The target is a sigma factor-like helix-turn-helix DNA-binding protein from Pseudomonadota.

Target sequence: MGTQHEHEYRIEELERKVAGLQRQMSIQRAIQNKDRSEIQRRLRDLEIKAAVERGLPQKEVAKIYDLSAARVSQIYREARKKA

Starting binder sequence: MSKSEEEKINKYFEILYKEGLSVMSEVFEEVEKTGKNPKSNEPVYSNARYFLKNVKGILKELKKVVDSEELKERYKIMLFRYEIWKELLKEFLQ

Folding the sequences together gives this model.
Amino acid sequence: MGTQHEHEYRIEELERKVAGLQRQMSIQRAIQNKDRSEIQRRLRDLEIKAAVERGLPQKEVAKIYDLSAARVSQIYREARKKA
Amino acid sequence: MSKSEEEKINKYFEILYKEGLSVMSEVFEEVEKTGKNPKSNEPVYSNARYFLKNVKGILKELKKVVDSEELKERYKIMLFRYEIWKELLKEFLQ
């Protein structure tokens, strides 16, 4: 009884918070309509490097980033060389 | 939890992921452009701190409603992405 009504209330709260955050980030965006796919790929590689260095097994990192374990290993090796 | 409610929660995770990639790539681009640790008071960095603070609060609320193993896994992944982004932002600001 209480959990169903509590979930509905919490989801309405989440909707307001997420929508509000999304609107605020849209207002604060420095550049609109810019293609950032290459920058986001390089950011992903930094995230993977950080994840592996935190001690996560590369198989788990691969699952999180939806890549093969072999691809994660290659990305980490390349990221280390640039350090 | 209903199918409609699960779809809303999955939408919230997608929004957090997409907005986080946008915010963090903007920070990363600024760091590459300046060639040094950026000043912490630049708008791009204060926006990122604001975003991450709000994501932390939203994740606290999401934890209270995720009740299937699938949604709990998505929560763990988003929490992990948040922690990595937080770590990277600190590194960029040093």

All structures and effects on binding described here are computed predictions, not measurements.

## Trial 1: Leu21

Mutating binder Leu21 to Lys, in helix 1, leaves the ranking about the same, so the starting design remains the running best. The leucine only grazes target Gln40, Leu43 and Glu47, and the lysine still grazes Gln40 and Leu43. Elsewhere, binder Arg81 loses its salt bridge to target Glu47 and cedes target Tyr65 to binder Phe80, with no clear net cost.

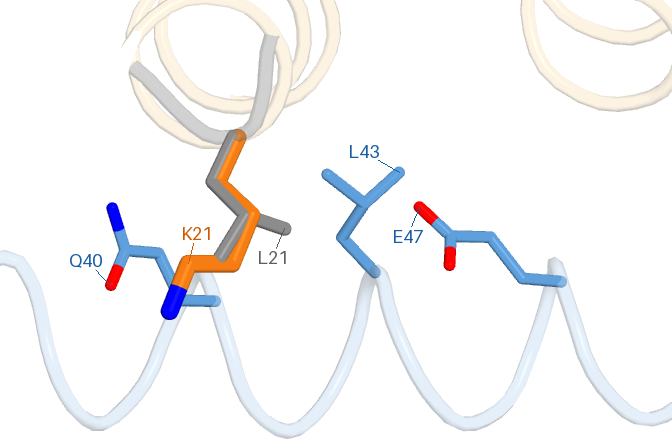
Leu21 to Lys near target Gln40, Leu43 and Glu47, with the old side chain gray, the new one orange and target residues blue. Throughout, dashed lines are the polar contacts of just the one model drawn; the description keeps to bonds found in a majority of the models.

## Trial 2: Asn47 and Ile58

Asn47 to Gln with Ile58 to Phe, both in binder helix 2, gives a predicted loss. The longer Gln47 still touches target Gln28 but lacks the asparagine's hydrogen bond to its backbone. Ile58 lies against target Lys17, Val18 and Leu21, whereas the bulkier Phe58 trades Leu21 for Leu14. Either change could be responsible.

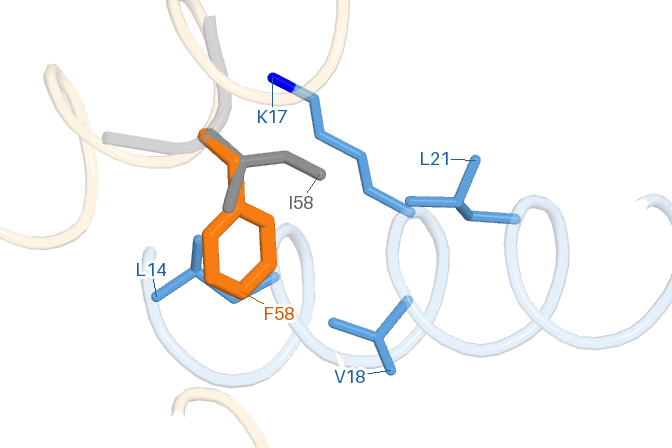
Ile58 to Phe beside target Leu14, Lys17, Val18 and Leu21.

## Trial 3: Ile77 and Trp85

With Ile77 to Met and Trp85 to Tyr in helix 3, the binder ranks lower. Met77 keeps the contact with target Ile64, and Tyr85 hydrogen-bonds to target Glu47 as the tryptophan does. Binder Met24 leaves target Leu43 while binder Leu21 gains Gln40, but the contacts offer no clear explanation.

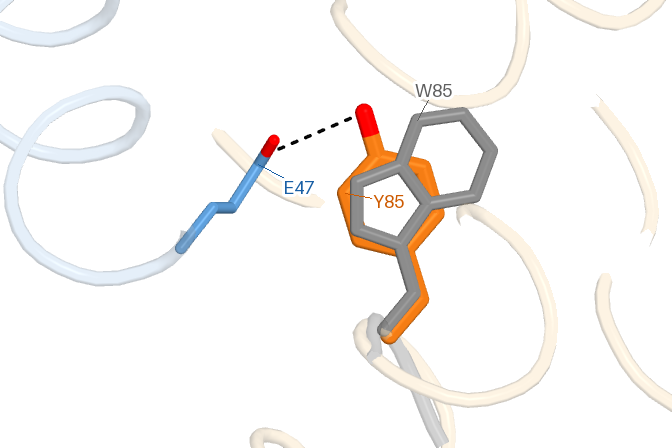
Trp85 to Tyr beside target Glu47.

## Trial 4: Tyr12 and Ser25

Tyr12 to His plus Ser25 to Gln, both in helix 1, makes the binder far less likely to bind, by the model. Tyr12 normally covers target Leu14, Glu15 and Val18 and hydrogen-bonds to Glu15, while Ser25 skims Arg36, Ile39, Gln40 and Leu43. The mutant cannot be placed reliably. Histidine may be too polar for its patch, or glutamine too large for its space.

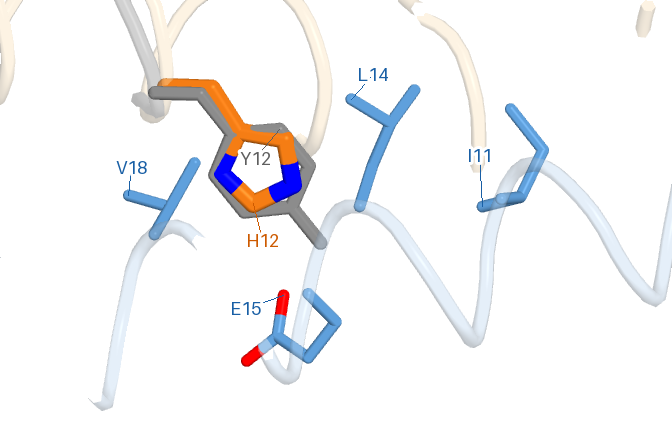
Tyr12 to His, with target Ile11, Leu14, Glu15 and Val18.

## Trial 5: Phe28

Changing Phe28 to Trp in helix 1 yields a poorer predicted binder. The phenylalanine nestles among target Ile39, Arg42, Leu43 and Leu46, but the tryptophan retains only Ile39 and Leu46. The larger ring probably fits this mostly hydrophobic site badly, and new contacts elsewhere do not compensate.

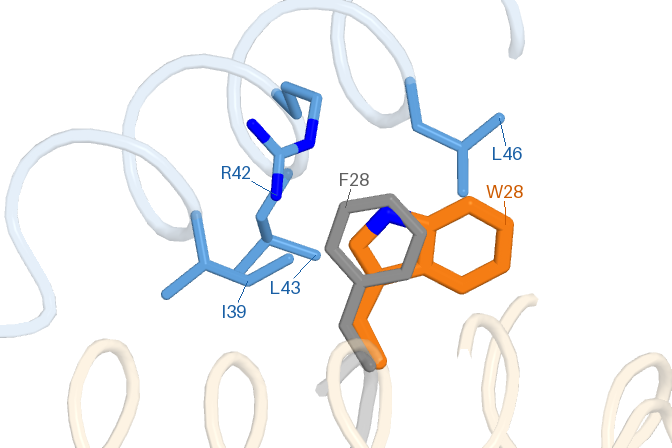
Phe28 to Trp among target Ile39, Arg42, Leu43 and Leu46.

## Trial 6: Leu16 and Glu61

Leu16 to Lys in helix 1, paired with Glu61 to Asp in helix 2, ranks lower. Leu16 only brushes target Leu21, but Glu61 forms a salt bridge with target Arg10 and rests against Leu14. Neither replacement holds a consistent contact, and the binder shifts, pulling its Tyr12 off Leu14. Aspartate may be too short to reach Arg10, though the added lysine could also matter.

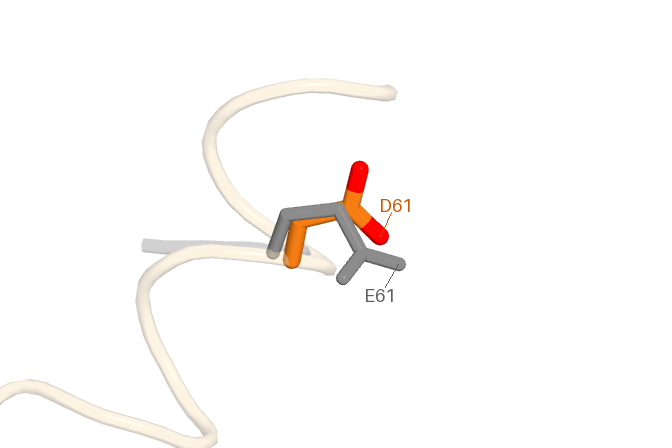
Glu61 to Asp, with the old binder overlaid on the new pose and no target residue close enough to draw.

## Trial 7: Glu5

Shortening Glu5 to Asp, early in helix 1, makes no real difference to the ranking. Both side chains touch target Ile11, and the aspartate no longer sits close to the like charge of target Glu8. Any repulsion relieved is apparently minor.

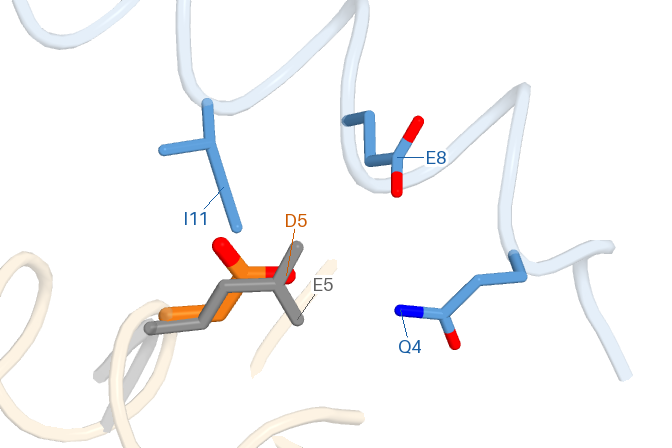
Glu5 to Asp near target Gln4, Glu8 and Ile11.

## Trial 8: Glu61 and Ile84

Combining Glu61 to Ala in helix 2 with Ile84 to Leu in helix 3 brings a predicted loss. Alanine cannot pair with target Arg10 and hardly reaches Leu14. Leu84, branched differently from isoleucine, keeps target Glu47 and Ala50 but loses Ala51. Hydrogen bonds from binder Tyr12 and Ser22 also disappear, so the cost cannot be assigned to one mutation.

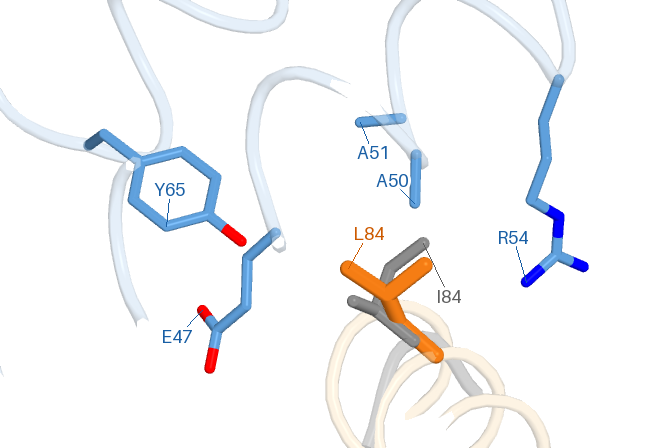
Ile84 to Leu, with target Glu47, Ala50, Ala51, Arg54 and Tyr65.

## Trial 9: Arg81

Arg81 to Phe, in helix 3, causes a large predicted loss. The arginine forms a salt bridge with target Glu47 and leans on Tyr65, while the mutant has no dependable bound arrangement. Since the bridge vanishes harmlessly in trial 1, the trouble may be placing a rigid, nonpolar ring beside a charged carboxylate.

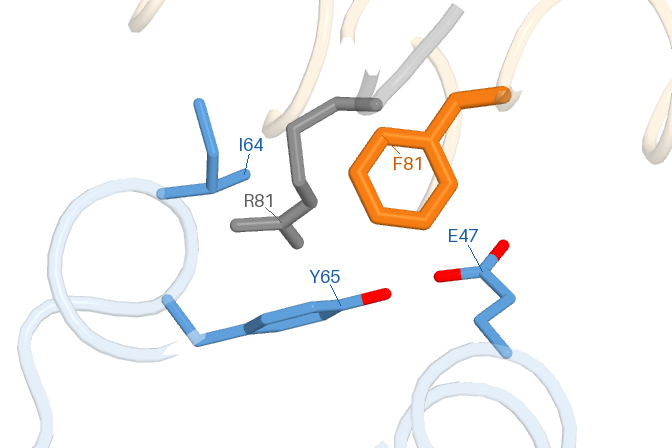
Arg81 to Phe, with target Glu47, Ile64 and Tyr65.

## Trial 10: Ser22

Ser22 to Asn, in helix 1, produces a predicted gain and becomes the running best. The serine hydrogen-bonds to target Arg29, whereas the asparagine rests against Arg29 and hydrogen-bonds to target Gln40. Binder Leu21 and Ser25 also settle against Gln40 and Ile39, respectively. The longer polar side chain seems to help this stretch engage both the target's loop and the helix after it.

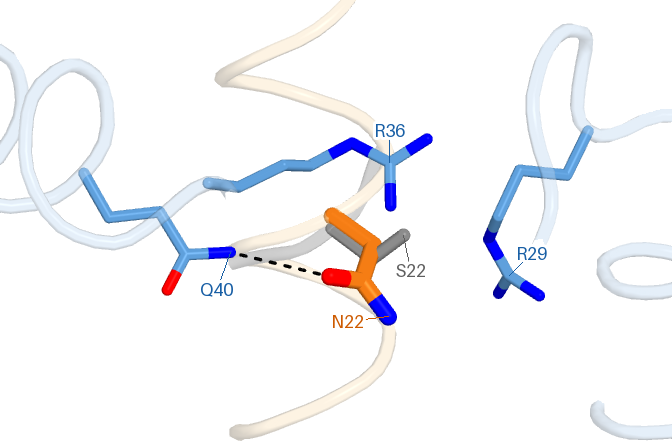
Ser22 to Asn near target Arg29, Arg36 and Gln40.

## Trial 11: Glu5 and Glu61

Glu5 to Asp in helix 1 with Glu61 to Phe in helix 2 is a poorer predicted binder than the new running best. Asp5 keeps target Ile11 but drops the hydrogen bond that Glu5 now makes to Gln4. Phe61 touches target Leu14 and Lys17 but gives up the Arg10 salt bridge, and binder Asn22 loses its bond to Gln40. Asp5 alone is neutral in trial 7, which makes position 61 the likelier cause.

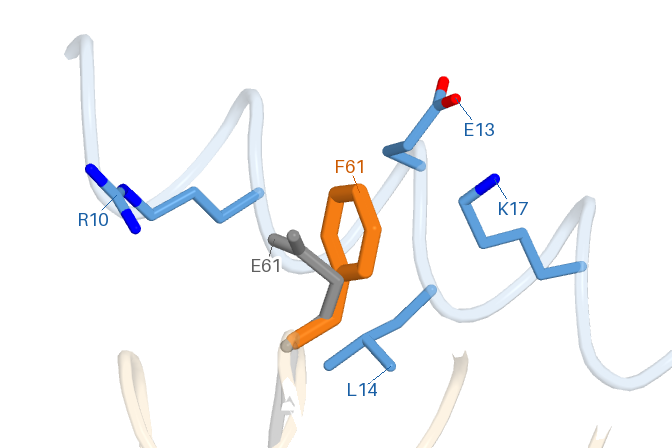
Glu61 to Phe, with target Arg10, Glu13, Leu14 and Lys17.

## Trial 12: Ser2

Ser2 to Thr, in the binder's N-terminal loop, ranks about level with the running best. The serine has no lasting target contact and the threonine merely brushes target Gln4, so an extra methyl group has little to act on.

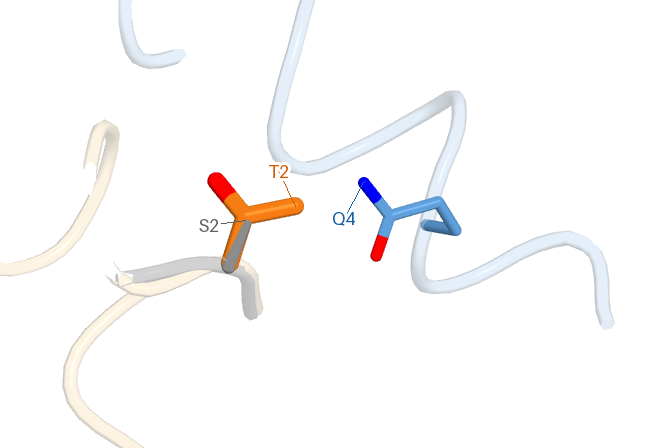
Ser2 to Thr near target Gln4.

## Trial 13: Tyr12

After Tyr12 to Leu in helix 1, predicted binding is essentially unchanged, and the tyrosine stays. Leucine covers the same target Leu14, Glu15 and Val18 without the hydrogen bond to Glu15, while binder Lys8, Ile9 and Leu16 pick up nearby contacts. Hydrophobic coverage thus appears more important than the hydroxyl.

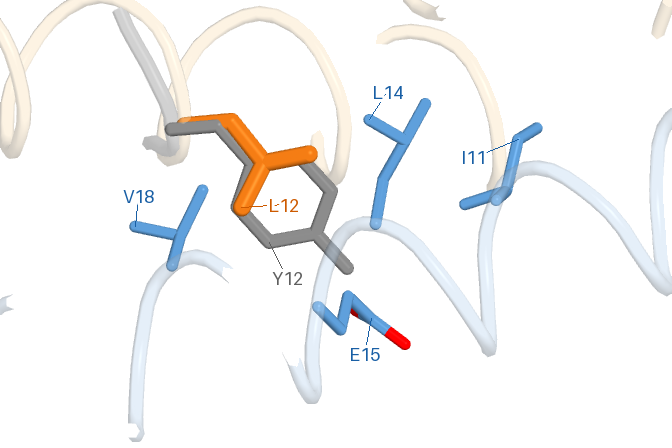
Tyr12 to Leu beside target Ile11, Leu14, Glu15 and Val18.

## Trial 14: Glu5 and Phe28

With Glu5 to Gln and Phe28 to Leu, both in helix 1, the design ranks higher and takes over as the running best. Gln5 keeps target Ile11 and loses the Gln4 hydrogen bond, but removes the negative charge beside Glu8. Leu28 reaches target Ile39, Arg42, Leu43 and Leu46 just as phenylalanine does, with less bulk. Binder Met1 and Asp67 also gain contact with target His7. Reduced repulsion and an easier fit are both plausible, but neither mutation is tested alone.

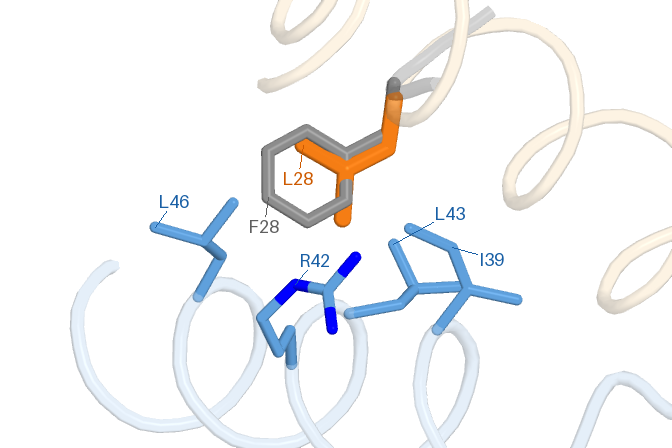
Phe28 to Leu among target Ile39, Arg42, Leu43 and Leu46.

## Trial 15: Lys8 and Asp67

Lys8 to Arg in helix 1, together with Asp67 to Glu in the loop after helix 2, gives neither a clear predicted gain nor a loss. Arg8 keeps the lysine's contact with target Ile11 and adds a salt bridge to Glu8, which binder Gln5 now hydrogen-bonds. Glu67 preserves the hydrogen bond to target His7. The extra polar contacts may be too exposed to water to add much.

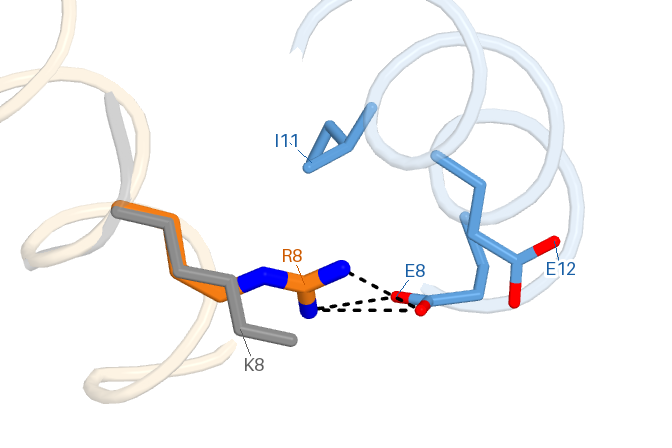
Lys8 to Arg near target Glu8, Ile11 and Glu12.

## Trial 16: Lys8 and Lys64

Lys8 to Arg in helix 1 with Lys64 to Leu in helix 2 also ranks about the same, leaving the running best in place. Arg8 again bridges to target Glu8. Leu64 keeps the lysine's contact with target Arg10 while removing a positive charge next to it. Both changes look sensible electrostatically, and the contacts do not reveal why the pair brings no benefit.

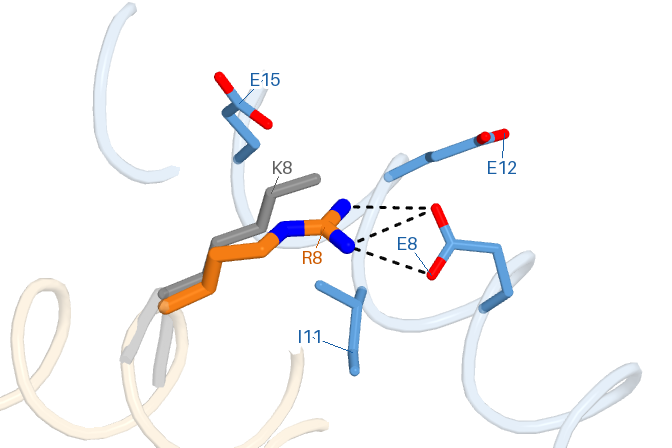
Lys8 to Arg, with target Glu8, Ile11, Glu12 and Glu15.

## What the predictions favor

The best design overall comes from trial 14 and carries Glu5 to Gln, Ser22 to Asn and Phe28 to Leu. It is a far better predicted binder than the start, with a confidently modelled interface.

Final binder sequence: MSKSQEEKINKYFEILYKEGLNVMSEVLEEVEKTGKNPKSNEPVYSNARYFLKNVKGILKELKKVVDSEELKERYKIMLFRYEIWKELLKEFLQ

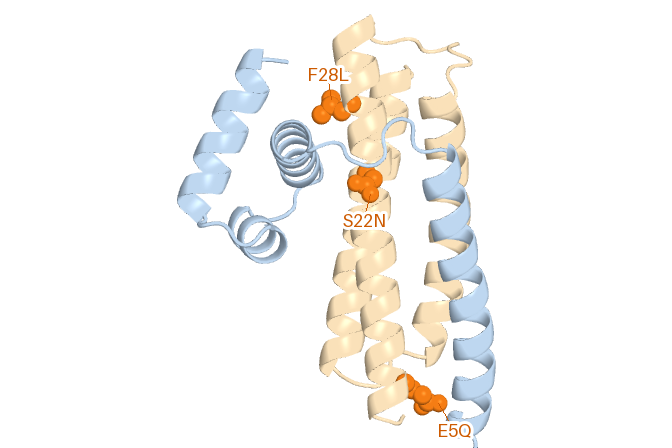
The whole final complex, with the target pale blue, the binder pale orange and the side chains that differ from the start as orange spheres.

The predictions favor hydrophobic coverage of two target surfaces. Binder Tyr12, Ile15, Tyr50, Phe51, Ile58 and Leu62 cover the stretch from target Leu14 to Met25, and leucine serves equally well at position 12. Binder Met24, Leu28, Phe80, Ile84, Leu88 and Phe92 cover the face running from target Ile39 to Tyr65. Position 28 suits leucine or phenylalanine. Many of these residues are never varied, so their roles rest on modelled contacts alone.

Among the polar positions, the model favors Asn22 beside target Arg29, although its Gln40 hydrogen bond is absent from the final complex. It also favors keeping Arg81 and Trp85 by target Glu47, and Glu61 by target Arg10. Every replacement of Glu61 ranks lower, though always alongside another mutation. Neutral Gln5 is a reasonable choice near target Glu8, but further charge matching there shows no predicted benefit.

The changes to avoid, by these predictions, are tryptophan at binder position 28, the combination of His12 with Gln25, and phenylalanine at position 81.